The surface in question belongs to a bacterial histidine kinase. It runs from a helix rich in basic residues, across a set of strands with exposed nonpolar side chains, to a tryptophan on another helix. Our binder is a 63-residue, three-helix miniprotein that lays its first helix along this patch.

Target sequence: MPKPSDEWLCREIVHSAQDAIIFSDPDGVIVLWNSGAETIFGFSAQEALGQTLDLIIPEKLRGRHWDGYFKVMKSGSTRYGQDLLAVPAARKDGERISIEFRIVLLRSPTGEVSGAAAVIRDVTARWRREKDLQERVAALEKRE

Starting binder: GIDYASEARLDLDFFRQFFEFPQEKLEEMYSYIDRIKKADEEEAQKLYDEFFKVLDDFVSKQQ

This is the structural model for those sequences.
């Protein structure tokens, strides 16, 4: 049996991941959209490739998202993972979900930023559970 | 009904991914969220709109 190539291994690992893995170029155009992204966001790769990240960002947040995105592309630095916080996103069917994500900036051989890879987890169920618990604790504390 | 306090929290945390928030500003924004939690639906919506404008204006100045 021949050994699998590094290229095959990387492709299969990325495609099989349950987390969403998305790569967008410096203009914010989606270049990679794995099966996890299809499941979490509801868009097929065919629908998402060539679109922008607006596809999954609630409309009112898009302007400031782009301000931040282009600042990162220009500076080559990001606040990746310093505060792993739940943030809003939208599915194809319009449902709002909560996600956590981390960013990896990829660079060309000359050092220029080629884009951002995001590893994204759907945390909607956990976020709802934690909110419910906080409300219960607050209610108990008021009784004191 | 719309849970404006939860929506505000998610919006704030979204902007925190990209913009700097001094501790005093975070405390101000959380104070808005607490006010939204305590309000009836009509007042909560007005406070949320105000919250979002304050948040948006603040980050717009970070160039």
């Amino acid at each position: 049996m021949p050994k699998p190539s590094d290229e095959w291994l990387c492709r299969e690992i990325v495609h099989s991941a349950q987390d969403a893995i998305i790569f967008s170029d410096p203009d914010g155009v989606i270049v990679l959209w794995n099966s996890g992204a299809e499941t979490i966001f509801g868009f097929s790769a065919q629908e998402a490739l060539g679109q922008t990240l607006d596809l999954i960002i609630p409309e009112k947040l898009r302007g400031r998202h782009w301000d931040g995105y282009f600042k990162v592309m220009k500076s080559g630095s990001t606040r990746y993972g310093q505060d792993l916080l739940a943030v809003p996103a939208a599915r194809k069917d319009g449902e709002r979900i909560s996600i956590e994500f981390r960013i990896v900036l990829l660079r060309s051989p000359t050092g220029e930023v080629s884009g951002a890879a995001a590893v994204i987890r759907d945390v909607t169920a956990r976020w709802r559970r934690e909110k419910d618990l906080q409300e219960r604790v607050a209610a108990l504390e008021k009784r004191e | 009904g719309i849970d404006y306090a939860s929506e505000a929290r998610l919006d704030l945390d979204f902007f925190r991914q990209f913009f700097e928030f001094p501790q005093e500003k975070l405390e101000e924004m959380y104070s808005y969220i607490d006010r939204i939690k305590k309000a009836d639906e009509e007042e909560a919506q007005k406070l949320y709109d105000e919250f979002f404008k304050v948040l948006d204006d603040f980050v717009s100045k970070q160039q």

All structures and effects here come from computation, not experiment. Each mutant is built on the best design so far, the template, and compared with it. Substitutions are always in the binder, and the partners they touch are the target's.

We begin with E7Y/L10E/E41Q. E7 pairs with the target's K60, L10 rests on A86, V87, P88 and W127, and E41 has no steady partner. Here is the call: predicted binding is flat, so the template stays. The binder shifts, with Y7 against R96 and E10 bonding to R96 and S98. The new salt bridges may simply offset the lost contacts.

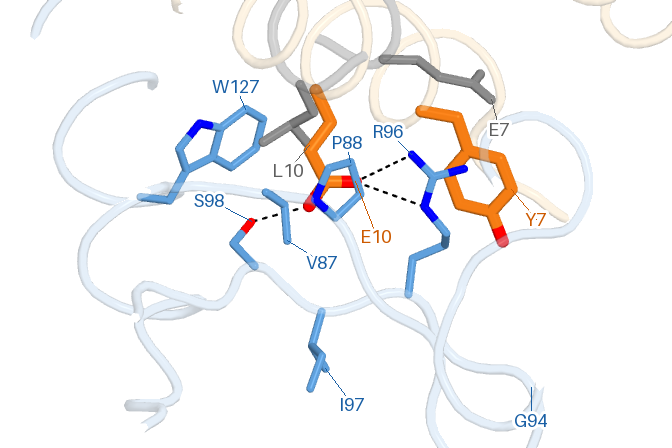
L10E and E7Y near target R96, S98 and W127, with old side chains gray, new ones orange and target residues blue. These views use one predicted model apiece and draw its polar contacts as dashes; the discussion ignores those that don't recur across predictions.

D3A/L10I/D11L branches that same leucine differently and replaces aspartates paired with the target's K131 and K60. Edited this way, the binder is predicted to bind far less strongly. It finds no reliable placement, perhaps because it needs those acids facing the lysines.

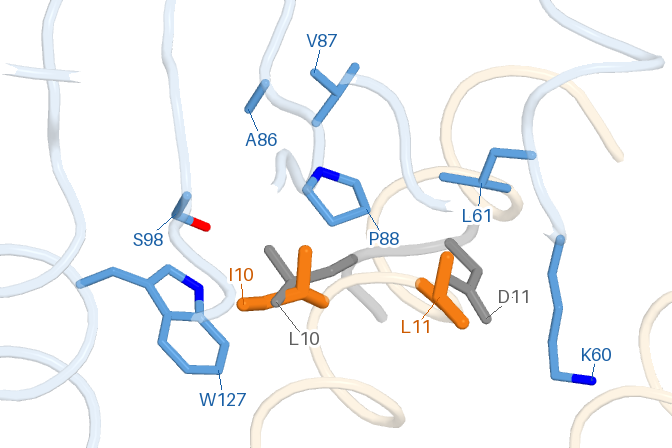
L10I and D11L beside target K60, L61 and P88.

In S6H/L10E/Q17L, S6 and L10 start against the target's W127, while Q17 touches V87 and F101 and hydrogen-bonds to the D83 backbone. This mutant is predicted to bind more avidly, and becomes the template. H6 and E10 hydrogen-bond to S98, E10 pairs with R96, and L17 nestles against aromatic Y80 and F101. L10E brought no net gain in different company, so the benefit may lie in the other substitutions or the combination.

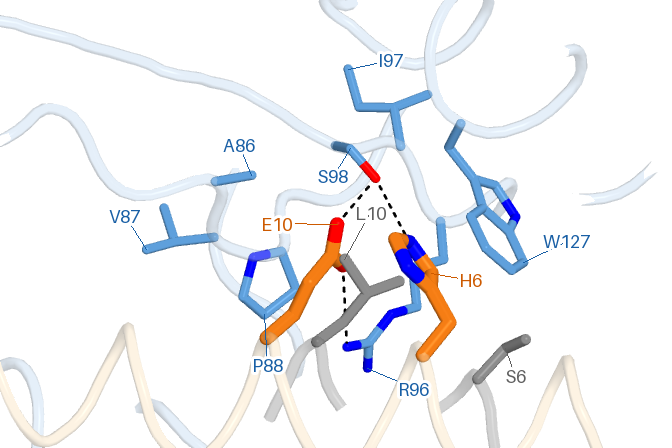
L10E and S6H with target R96, S98 and W127.

D13S/E20D/D56Y alters three acids: D13 lies on the target's L85, E20 pairs with R79, and D56 with R64. The call: predicted binding is down. S13 and D20 keep their partners, but Y56 only leans on R64. Losing that charge pair is a plausible cost.

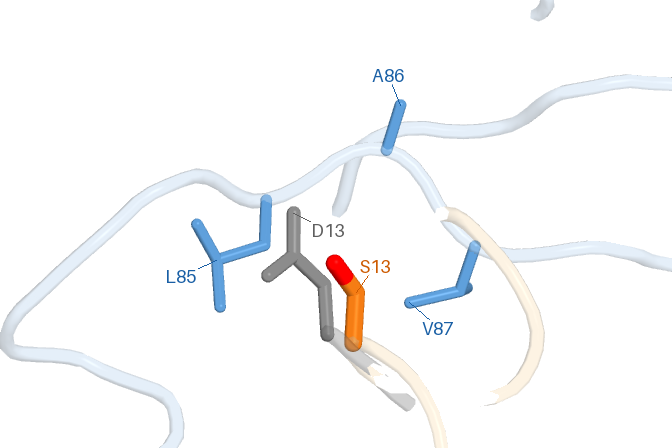
D13S beside target L85, A86 and V87.

D13N/F15L/E20P revisits the contacts with target L85 and R79, and trims F15, which touches L61 and R64. With these changes, the binder is expected to bind more strongly, and it becomes the template. N13 adds a hydrogen bond to the A86 backbone, L15 retains R64, and P20 gives up its salt bridge. The backbone bond may outweigh the losses, though no substitution is tested alone.

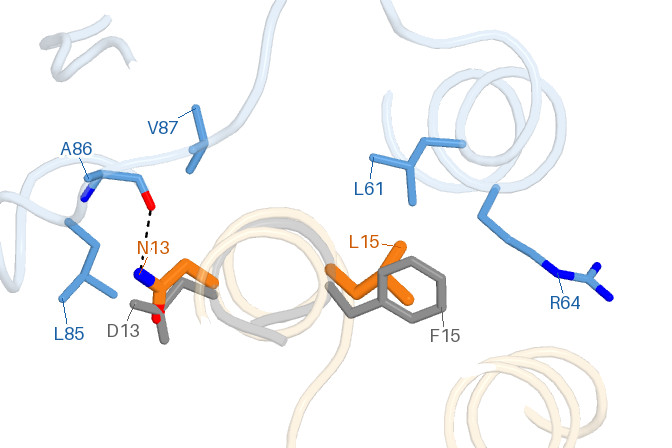
D13N and F15L near target L61, R64, L85 and A86.

Next comes E10D/D11N/F14D. E10 and D11 pair with the target's R96, D11 also with K60, and F14 sits in a pocket of I57, L61, H65, V87 and P88. The mutant is expected to bind far less avidly than the template. No dependable pose emerges. Burying a charge in that greasy pocket is probably expensive.

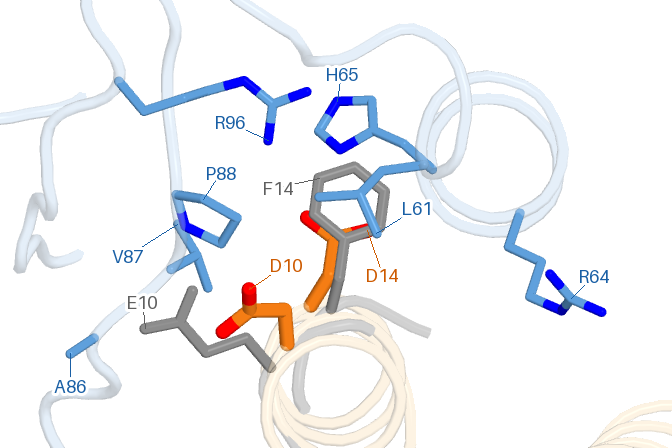
E10D and F14D among target L61, H65, V87 and R96.

H6Q/N13D/F14M changes the pocket residue along with H6 and N13, which hydrogen-bond to target S98 and A86. Predicted binding is sharply down. Both bonds vanish, while M14 reaches the same neighbors as the ring did. The missing bonds, a floppier pocket residue, or both could be responsible.

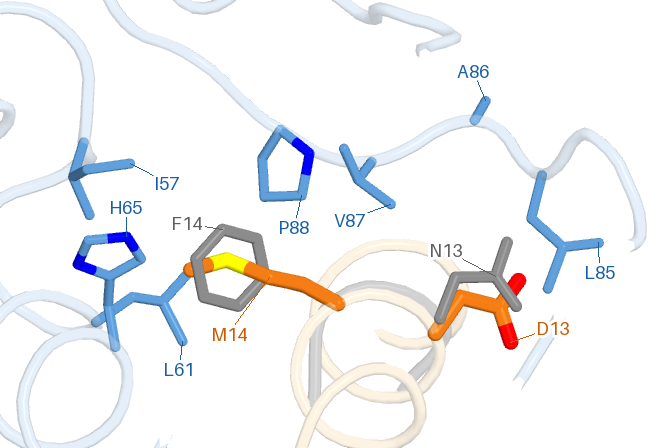
F14M and N13D with target L61, H65, L85 and A86.

In F14Q/K37L/D56E, F14 starts in the pocket, K37 grazes the target's Q134, and D56 pairs with R64. So edited, the binder is predicted to hold much less strongly. E56 preserves the salt bridge, but Q14 reaches only L61 and V87, suggesting that a polar amide fills the pocket poorly.

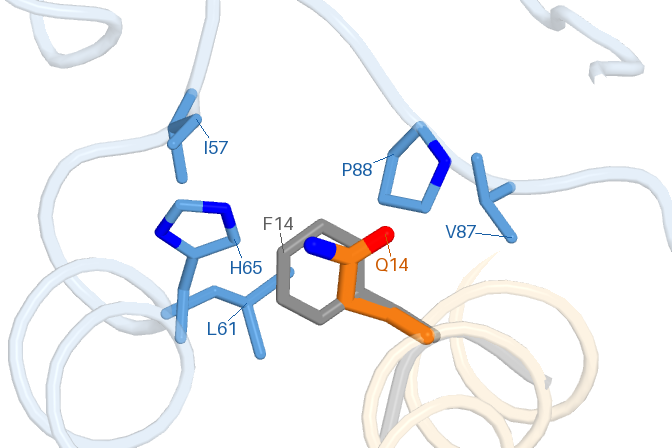
F14Q amid target I57, L61, H65, V87 and P88.

E10H/D11L/R16Y replaces both acids paired with the target's R96, plus an arginine that brushes R79 and L85. This mutant is predicted to bind less avidly. H10 hydrogen-bonds to V87, S98 and W127, L11 meets L61, and Y16 lies against R79 and L85. Apparently these additions cannot repay the lost salt bridges to K60 and R96.

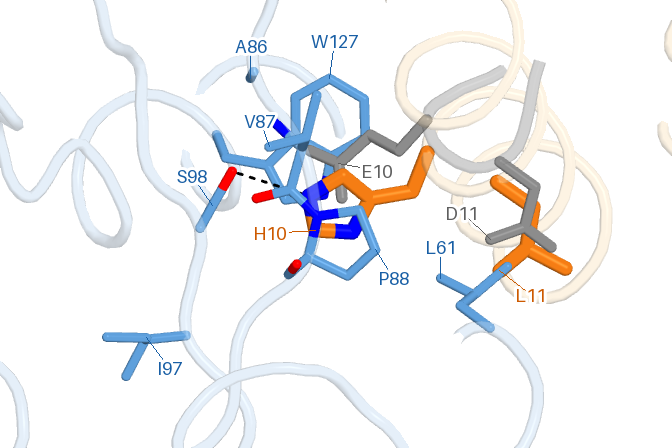
E10H and D11L near target L61, V87, S98 and W127.

I2L/D3N/F14Q combines the pocket position with the binder's tip, where I2 touches target W127, Q134 and E135, and D3 pairs with K131. The computed call: binding is down. L2 leaves W127, N3 holds K131 by a hydrogen bond, and Q14 again loses much of the pocket, a likely cost. The contacts don't clearly explain why this drop is milder than the earlier one with glutamine.

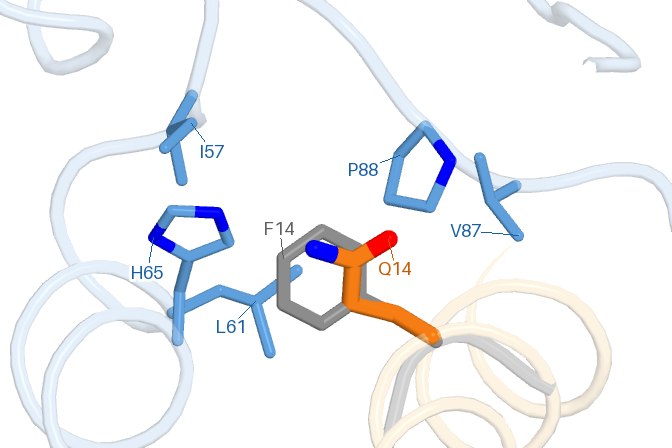
F14Q with target I57, L61, H65, V87 and P88.

D11E/N13E/F14H changes the residues facing the target's K60 and R96, its A86 backbone, and its pocket. With these substitutions, the binder is expected to bind far less strongly. It shifts, E11 turns to R64, E13 loses steady contact, and H14 keeps only V87. A smaller, more polar ring seems a weak anchor.

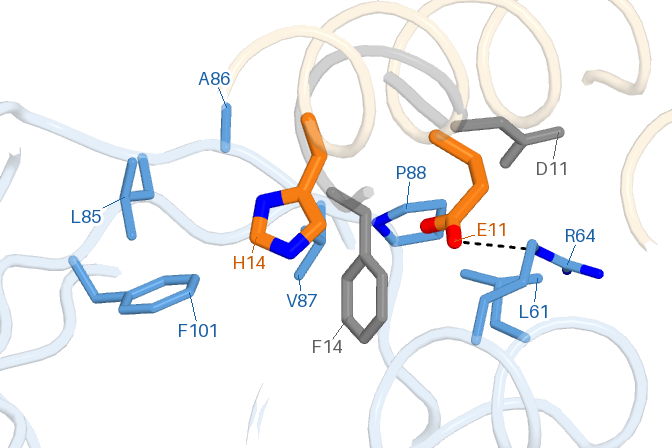
F14H and D11E near target L61, R64 and V87.

D11V/F14V/D56L shrinks the pocket residue and removes acids paired with target K60, R96 and R64. The mutant is predicted to bind far less avidly than the template. Its position is unresolved, plausibly because pocket filling and charge pairing suffer together.

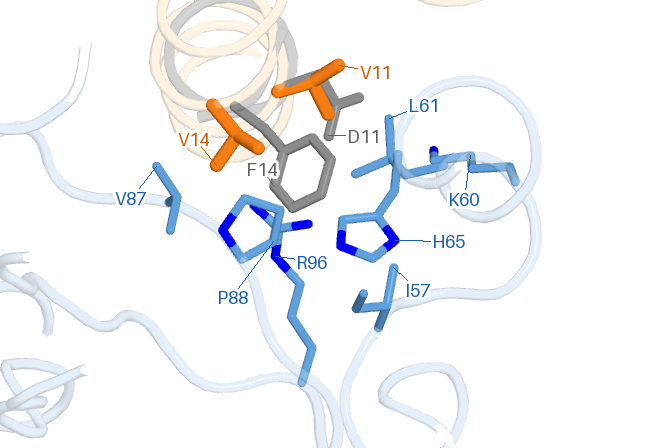
F14V and D11V, overlaid on the template's pose, near target K60, L61 and R96.

In N13M/F19E/D56W, N13 starts bonded to the target's A86, while F19 and D56 both engage R64. Here the prediction is that binding falls steeply. M13 loses the backbone bond, E19 pairs with K71, and W56 spreads over K60, L61 and R64. Extra bulk appears a poor trade for the original interactions.

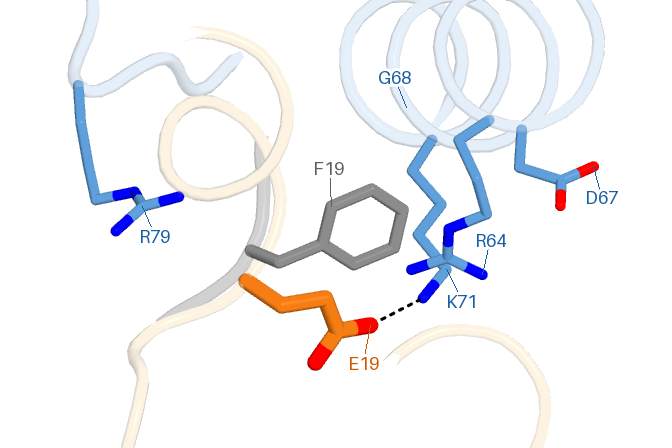
F19E beside target R64, D67 and K71.

F14Y/F19L/Y48R swaps three aromatics: F14 in the pocket, F19 on the target's R64, and Y48, hydrogen-bonded to K60. This binder is predicted to bind much less strongly. Y14 bonds to H65 but loses I57, L19 leaves R64, and R48 finds no lasting partner. The loss may come from the rim as much as the pocket.

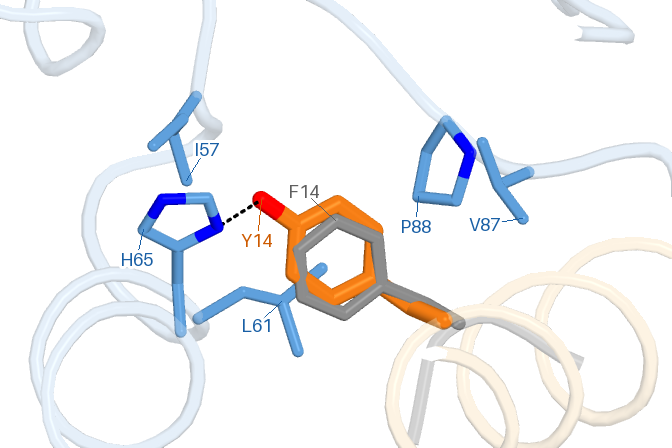
F14Y among target I57, L61, H65, V87 and P88.

D11A/F19L/Y48P replaces D11 and Y48, both partners of the target's K60, and the ring lying on R64. It is expected to bind far less avidly. The model cannot place it with confidence. Besides the lost polar groups, proline may disrupt the binder's third helix.

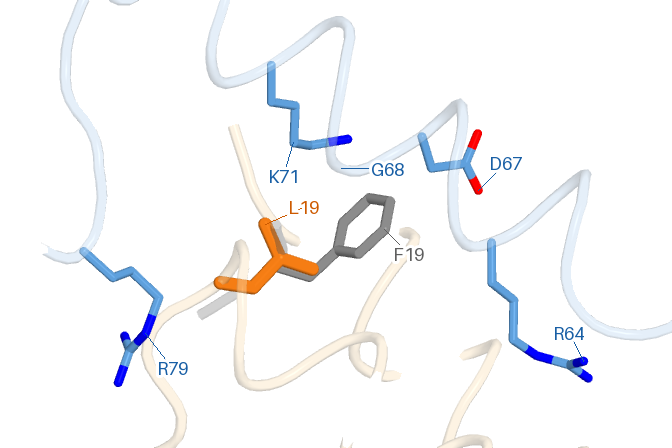
F19L near target R64, K71 and R79.

D3E/L15P/F19M lengthens the acid paired with target K131 and changes L15 and F19, both resting on R64. The call: modelled binding is far down. No convincing arrangement appears, and a proline distorting the main binding helix is the natural suspect.

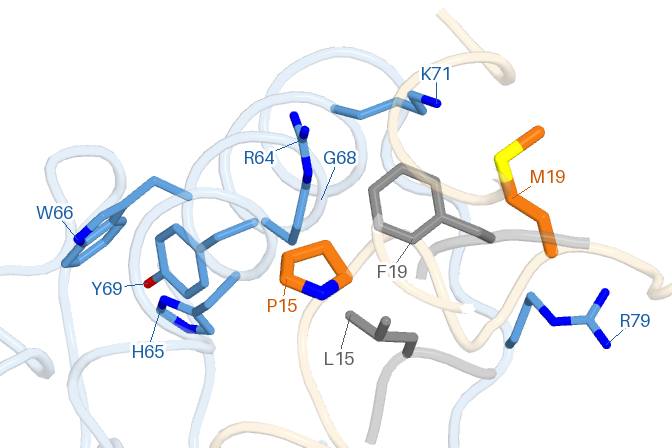
F19M and L15P, overlaid on the template's pose, near target R64, H65 and G68.

In E10I/F14N/Q63M, E10 starts bonded to the target's R96 and S98, F14 fills the pocket, and Q63 touches D67. Edited like this, the binder is predicted to bind far less strongly. It has no settled pose, perhaps because the chemistry is inverted, with a greasy group facing polar partners and an amide facing the pocket.

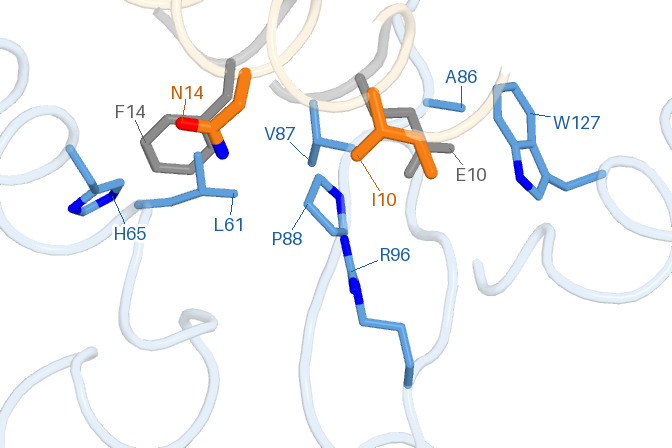
E10I and F14N with target L61, H65, V87 and R96.

The best design overall carries S6H/L10E/Q17L and D13N/F15L/E20P. Its interface is modelled with confidence, and it is predicted to bind far better than the start.

Final binder: GIDYAHEAREDLNFLRLFFPFPQEKLEEMYSYIDRIKKADEEEAQKLYDEFFKVLDDFVSKQQ

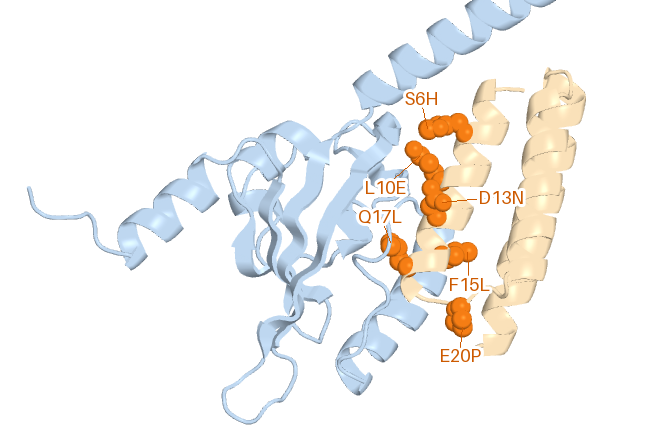
The final complex, with the target pale blue, the binder pale orange and side chains that differ from the start as orange spheres.

So what does this target want? Because substitutions came in groups, the lessons for single positions are inferences. The predictions favor phenylalanine at binder position 14, filling the pocket around target L61, H65 and V87. Every mutant that replaced it fared worse. Nearby, they favor nonpolar side chains, with L17 against target Y80 and F101, and L15 and F19 along R64.

Around this core, the favored design answers the target's positive charges with acids: D3 for K131, E7 and D11 for K60, E10 and D11 for R96, and D56 for R64. The binder's H6, N13 and Y48 supply hydrogen bonds to target S98, the A86 backbone and K60, while its salt bridge to R79 appears dispensable. The predictions argue against polar or small residues in the pocket, against trading D11 or D56 for greasy side chains, and against proline within a helix, although one is accepted in the loop at binder position 20.